# Designing a minibinder against an oxidized purine nucleoside triphosphate hydrolase

This site on the oxidized purine nucleoside triphosphate hydrolase from Eubacteriales poses a mixed chemical problem. A binder must satisfy the backbone of an exposed strand, cover the nonpolar side chains beside it and accommodate the lysines around the rim. Every structure here is a computed model, so each effect on binding is a prediction rather than a measurement.

Target sequence: MLREKLFTLCIITNENRVLLQLRKKPPFAGKWNAPGGKVEVNEDLYQACIREVYEETGIILISPNLVSIVDFENTDVLTRIYVFHAEEYSGVPIQYSEEGKLEWFPINNLDKHKTDFAIGLDWLINLANKKTNKVIEMVF

Starting binder sequence: MEEVKDLNVESERIGDTAYIDIELLNKDGEVIAEKEVRAKTEEELDDEIIQDIAGMYVGIYEFL

The predicted pose of the binder on its target:
């Protein structure tokens, strides 16, 4: 039986900038990644996204949109990441949290930060910024 | 693990799924890794998105 690990990741944008967090813990310790985390048992995906962002940044998302599902399959485990995009929120992001430092990055200069980012983050930011109508589900 | 210097990407859509075949190349042009990514979507993927997916695989390969 294939075991599932479900995660959220939220690309939060405002005025051509994206909110990223410098990871303290593996995976991607020392790399910038978008806020997110594990979906709890029986938790609604949108509520998990909103909850994780609030816990990590102090902001409350308004109507996050699912834009992609990224699957990684190993022999016994499916890891599934639900990728959201959000442009509306209330509150101001905290500067420092237990999960890591938060900063806004200009979207126009993502290629200058590729080695500083978690794997695939720049691609996911570009996808979210295109605002496609349909969810893209990928299996690696 | 050899360093990735280039890649080849081909895709084909069958039904609602794009099959994206990625070859990673070393400095001598030899294939050092291959991956087929399956992308399920209702819309055709443009070339920019397909290249972005291939770039994601490069990142995954180099991380592991």
């Amino acid at each position: 039986m294939l075991r599932e690990k479900l995660f959220t990741l939220c690309i939060i944008t405002n005025e051509n900038r994206v909110l990223l967090q410098l990871r303290k813990k593996p995976p991607f310790a020392g790399k910038w990644n978008a806020p997110g985390g594990k979906v709890e048992v029986n938790e609604d995906l949108y509520q998990a996204c909103i909850r994780e962002v609030y816990e990590e940044t102090g902001i409350i998302l308004i109507s996050p949109n699912l834009v992609s599902i990224v699957d990684f399959e190993n022999t016994d485990v499916l890891t599934r990441i639900y990728v959201f995009h959000a442009e509306e929120y209330s509150g101001v992001p905290i500067q420092y949290s237990e999960e890591g430092k938060l900063e806004w990055f200009p979207i126009n200069n993502l290629d200058k930060h590729k080695t500083d980012f978690a794997i695939g983050l720049d691609w996911l930011i570009n996808l979210a910024n295109k605002k496609t109508n349909k969810v893209i589900e990928m299996v690696f | 693990m050899e360093e990735v210097k280039d890649l080849n990407v081909e895709s084909e859509r069958i039904g609602d799924t794009a099959y994206i075949d990625i070859e990673l190349l070393n400095k001598d042009g030899e294939v050092i890794a291959e991956k087929e990514v399956r992308a399920k979507t209702e819309e055709e993927l443009d070339d920019e998105i397909i290249q972005d997916i291939a770039g994601m695989y490069v990142g995954i390969y180099e991380f592991l």

The 64-residue binder lays its third strand along target Glu137 and Val139, rests its helix against Trp123, Met138 and Phe140, and reaches Lys134 with the connecting loop. Mutations always refer to the binder. Each variant is built on and compared with the reference, the best design up to that point.

1. A39R decreases predicted affinity and is not kept. Ala39, on the binder's strand, only grazes target Glu137 and Met138, and the arginine variant cannot be placed reliably on the target. A long, charged side chain may fit poorly beside this largely nonpolar surface.

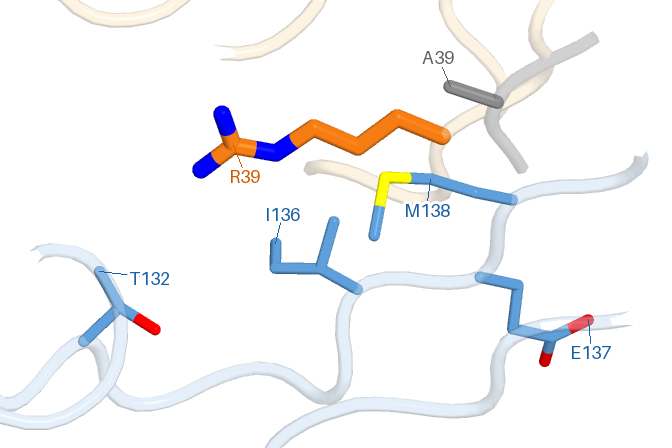
A39R near target Thr132, Ile136, Glu137 and Met138, with the old side chain gray, the new one orange and target residues blue. These views use one predicted model apiece and draw its polar contacts as dashes; the text follows the consensus of the predictions, so the two can differ.

2. R38K is predicted to be neutral, so the reference stands. Lysine gives up arginine's packing against target Val139 but retains the backbone hydrogen bond to it. This strand position probably contributes mainly through its main chain.

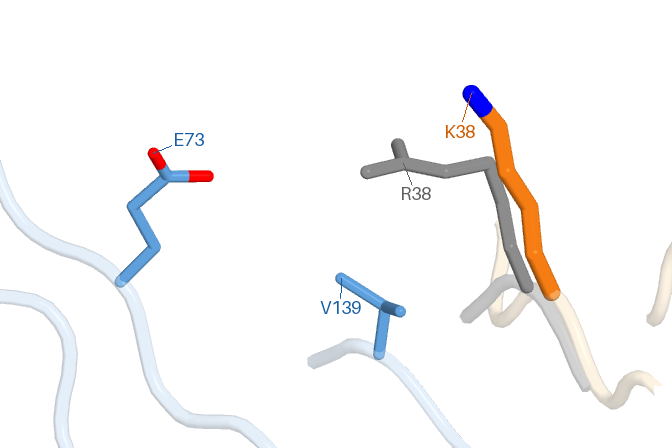
R38K beside target Glu73 and Val139.

3. E48D with I49T leaves the modelled interaction about as strong, and neither is retained. Shortening helix residue 48 breaks its salt bridge to target Lys130. However, Thr49 hydrogen-bonds to that lysine, which Ile49 only brushed, and binder Asp46 forms a salt bridge with it. The new partners plausibly compensate.

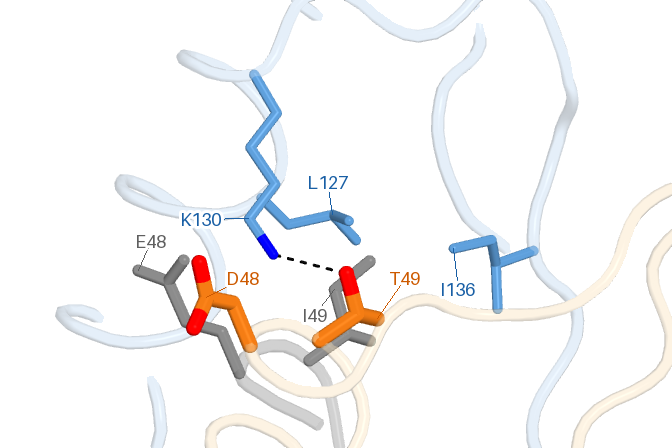
E48D and I49T near target Leu127, Lys130 and Ile136.

4. With D52N, predicted affinity is essentially unchanged, as is the reference. The neutral amide still lies against target Trp123 but loses the aspartate's salt bridge to Lys130, suggesting that this charge pair on the binder's helix is dispensable here.

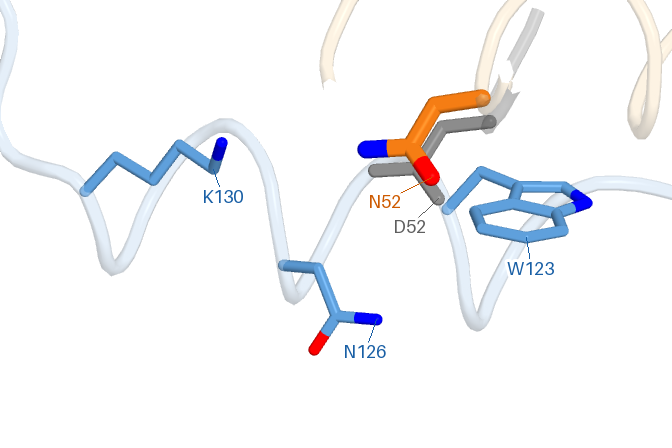
D52N with target Trp123, Asn126 and Lys130.

5. K35R performs on a par with the reference in silico and is set aside. Lys35, on the strand, rests against target Phe140, whereas arginine hardly reaches the ring. That contact appears to contribute little.

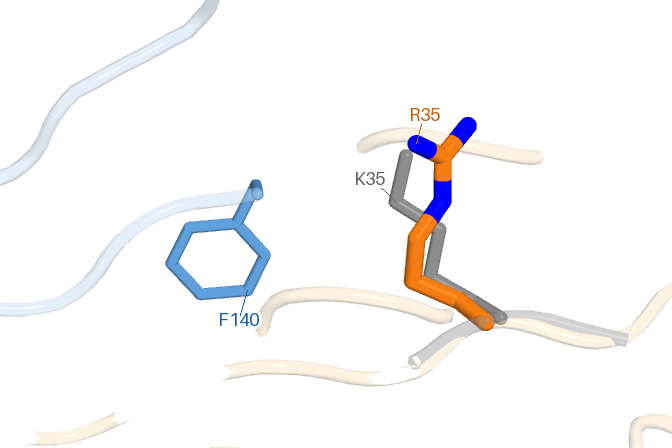
K35R next to target Phe140.

6. E43D and M56R together are predicted to be deleterious and are dropped. In the reference, loop residue Glu43 contacts target Lys134, and helix residue Met56 covers Gly120, Trp123 and Phe140. The variant yields no dependable model of the complex. Burying a charge at position 56 is a plausible cause, but the two effects cannot be separated.

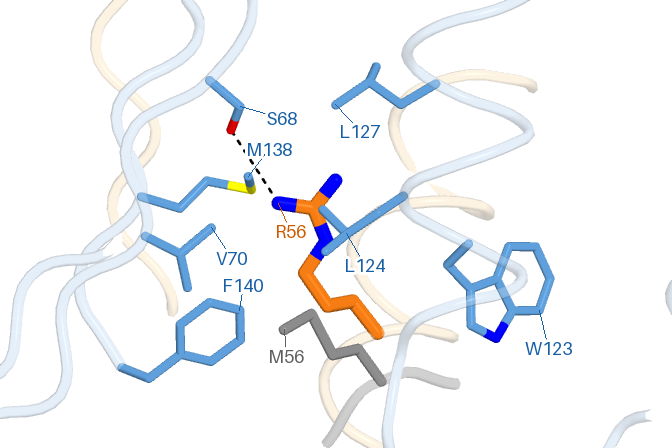
M56R among target Trp123, Leu124, Leu127, Met138 and Phe140.

7. R38N makes no appreciable difference to predicted affinity and is not adopted. Like lysine, asparagine loses the packing against target Val139 while preserving the backbone hydrogen bond, which again points to the main chain as the contributor.

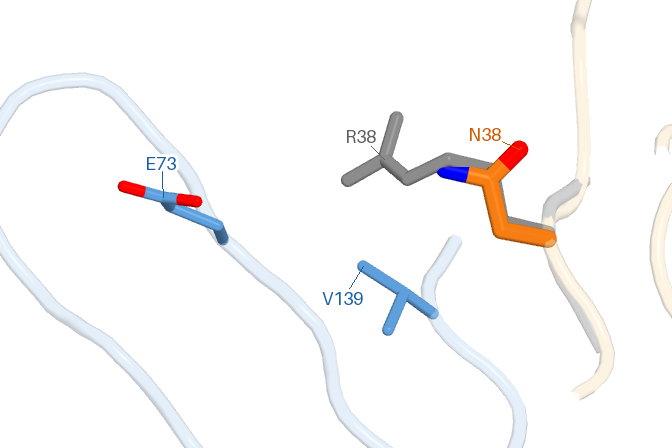
R38N beside target Glu73 and Val139.

8. M56I greatly increases predicted affinity and becomes the reference. Isoleucine keeps target Phe140 and trades methionine's contacts with Gly120 and Trp123 for Leu124 and Met138. The compact, branched side chain probably fits this hydrophobic patch better. The binder's loop also engages further: Thr41 and Glu43 hydrogen-bond to the backbone of target Val135 and Lys134, respectively, and Glu43 meets Thr132.

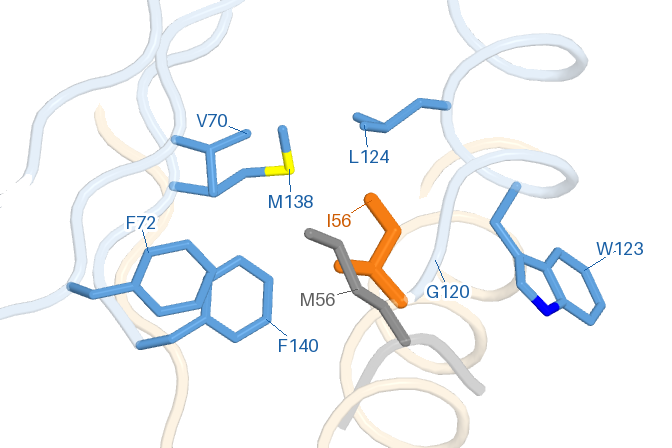
M56I among target Gly120, Trp123, Leu124, Met138 and Phe140.

9. When R38K is paired with E43D, the modelled interaction gets weaker, and the pair is discarded. Lys38 retains the backbone bond to target Val139. Asp43 still hydrogen-bonds to the backbone of Asn133 and Lys134, but exchanges glutamate's packing against Thr132 and Ile136 for Asn133. Since R38K was neutral earlier, the shorter acid is the likelier cause.

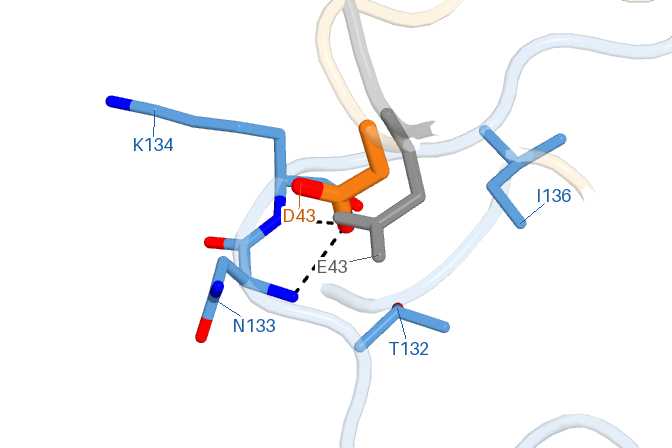
E43D with target Thr132, Asn133, Lys134 and Ile136.

10. F63A underperforms severely in silico and is not kept. Near the end of the binder's helix, Phe63 touches target Phe28 and Ile119, while alanine reaches only Ile119. Binder Glu48 gains a salt bridge to Lys130, but Glu43 loses its hold on Thr132, Asn133 and Lys134. Either the missing aromatic contact or the loosened loop could account for the decline.

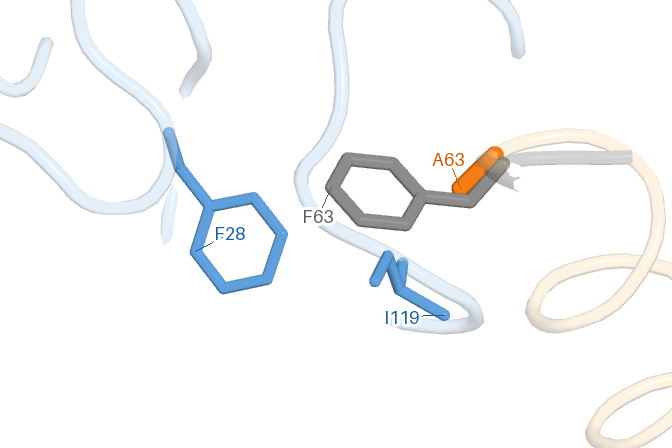
F63A near target Phe28 and Ile119.

11. Combining T41D and I60T sharply decreases predicted affinity, so the reference stays. Binder Thr41 had bonded to the backbone of target Val135 and leaned on Ile136, while Ile60, in the helix, lay against Phe140. No trustworthy binding mode emerges for the variant. Both mutations raise polarity beside nonpolar target residues, and either could be responsible.

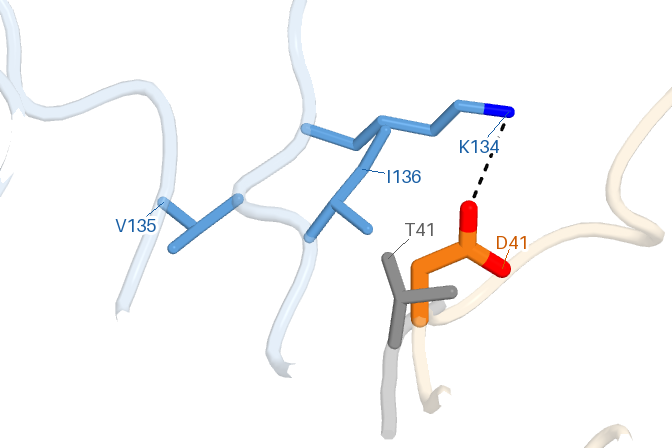
T41D near target Lys134, Val135 and Ile136.

12. G59S is predicted to be neutral and does not replace the reference. Helix residue Gly59 skims target Ile119 and Gly120, whereas serine makes firmer contact with Ile119. Binder Glu48 and Ile49 gain packing against Lys130 and Ile136, respectively, but Glu43 loses contact with Thr132, Ile136 and the Asn133 backbone. These changes may cancel.

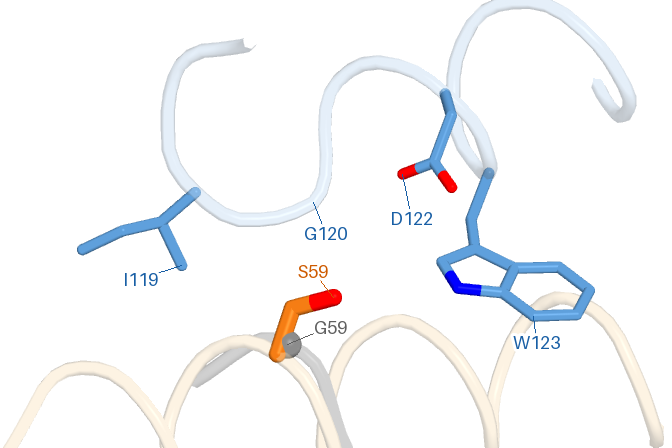
G59S with target Ile119, Gly120, Asp122 and Trp123.

13. A39V with G59S outperforms the reference in silico, and both are carried forward. Ser59 again meets target Ile119, while Val39, like alanine, only grazes Ile136, Glu137 and Met138. Binder Phe63 no longer touches target Phe28. G59S alone was neutral, which implicates valine, by itself or in concert with serine. The contacts do not explain the gain, although valine's preference for strands might.

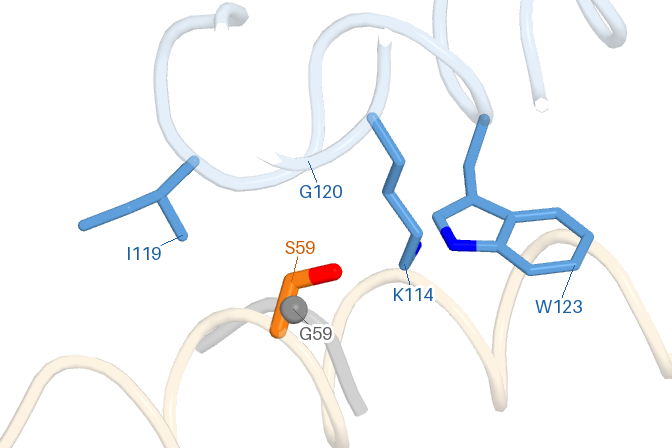
G59S near target Lys114, Ile119, Gly120 and Trp123.

14. R38K together with F63A increases predicted affinity, giving a new reference. Lys38 preserves the backbone bond to target Val139, and Ala63 preserves the contact with Ile119. Unlike in variant 10, the phenylalanine being replaced has no contact with target Phe28, which may make it expendable. That would not explain an improvement, however, and neither mutation can be credited individually.

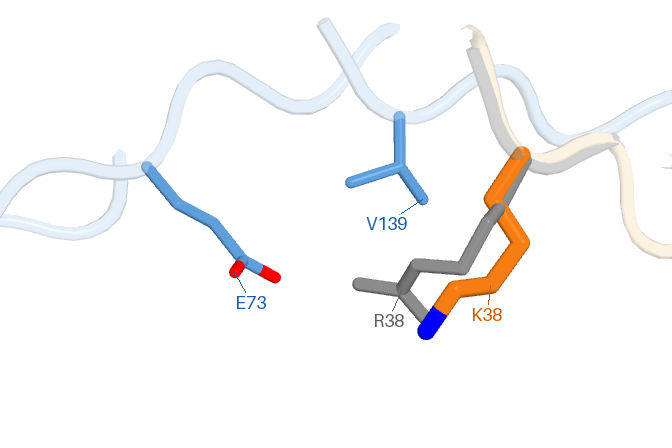
R38K beside target Glu73 and Val139.

15. With D52E and E62D, the modelled interaction gets much weaker, and neither is kept. Glu52 still touches target Trp123 and Leu127 but replaces the Lys130 salt bridge with packing and a hydrogen bond to Asn126. Asp62, also in the helix, loses a marginal contact with Lys114. Binder Ser59 gains a hydrogen bond to Trp123, while Thr41 and Glu42 lose contacts with the target's loop and Ile136. Because D52N lost the salt bridge without penalty, a shift that pulls the binder's loop away seems the better explanation.

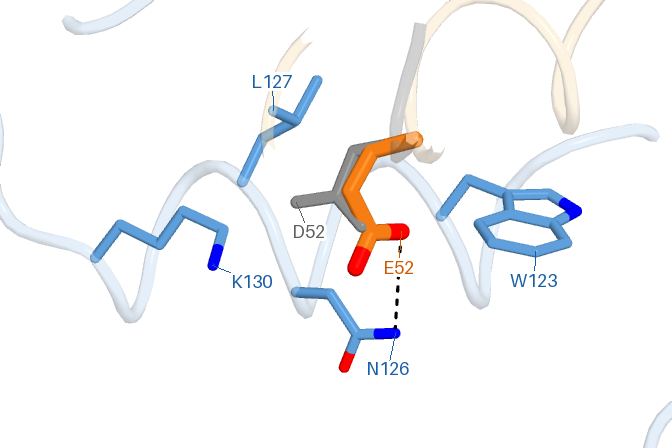
D52E with target Trp123, Asn126, Leu127 and Lys130.

16. A63P is predicted to be strongly deleterious and is dropped. Proline still meets target Ile119, and binder Val39 gains contact with Met138, so the contacts offer no explanation. Lacking a backbone amide hydrogen, proline may distort the end of the helix.

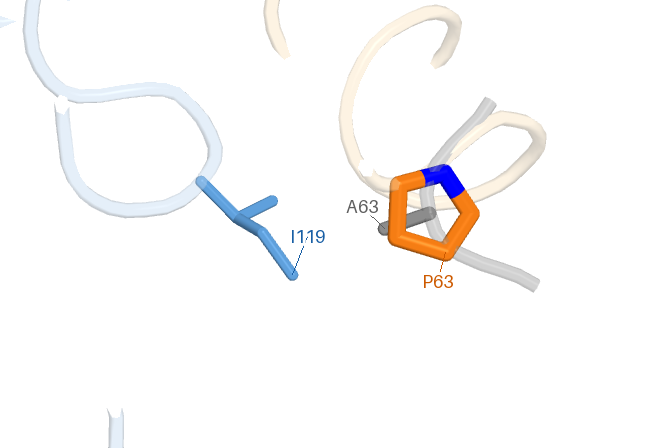
A63P next to target Ile119.

17. Y57E with S59N underperforms in silico, leaving the reference in place. These helix positions still contact target Phe140 and Ile119, respectively. Binder Val39 and Ile53 gain packing, but Lys35 leaves Phe140, Lys40 loses its packing against Glu137, and Thr41 loses its bond to Val135. A carboxylate probably suits Phe140 less well than an aromatic ring does, though the asparagine may also contribute.

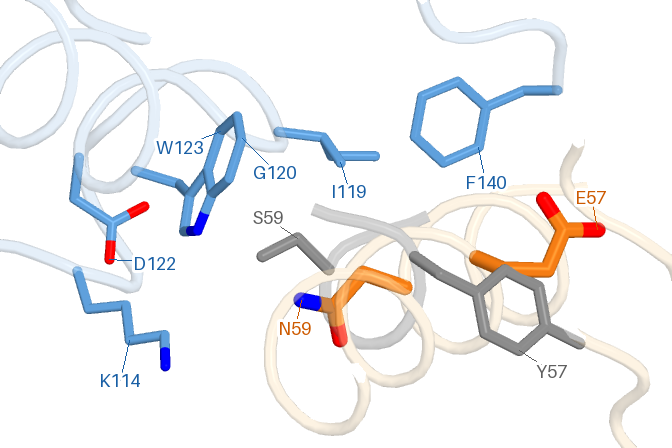
Y57E and S59N near target Ile119, Trp123 and Phe140.

The best design overall is variant 14, which carries R38K, A39V, M56I, G59S and F63A. Its interface is modelled with confidence, and its predicted affinity is far higher than that of the starting design.

Final binder sequence: MEEVKDLNVESERIGDTAYIDIELLNKDGEVIAEKEVKVKTEEELDDEIIQDIAGIYVSIYEAL

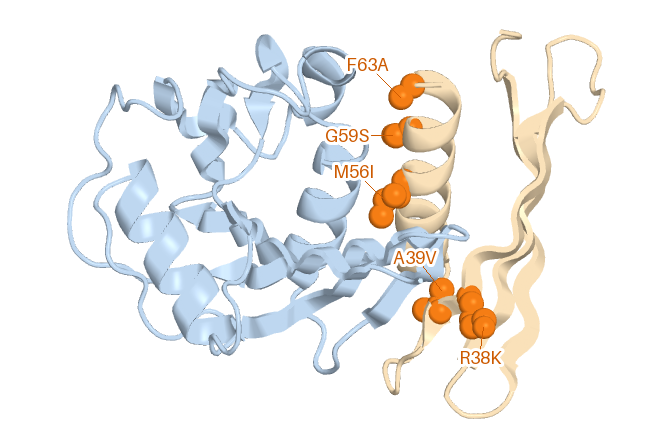
The final complex, with the target pale blue, the binder pale orange and the side chains that differ from the start as orange spheres.

The predictions favor a hydrophobic center, above all a branched residue at binder position 56, where isoleucine contacts target Trp123, Leu124, Met138 and Phe140. Binder Val37, Ile53, Tyr57 and Ile60 surround it with further nonpolar surface. Positions 38 and 40 pair with the target's strand through their backbones, and position 38 tolerates arginine, lysine or asparagine. Between them, the models favor a small nonpolar residue such as valine.

In the binder's loop, the favored residues are Thr41 and Glu43, which hydrogen-bond to the target backbone from Asn133 to Val135. Individual salt bridges to target Lys130 appear replaceable. Small residues at binder positions 59 and 63 can cover target Ile119, although alanine at 63 is favored only alongside the other mutations.

The clearest things to avoid are arginine at 39 and proline at 63. Evidence from paired mutations argues more tentatively against charged or polar replacements at 56, 57 and 60, aspartate at 41 or 43, and a longer acid at 52.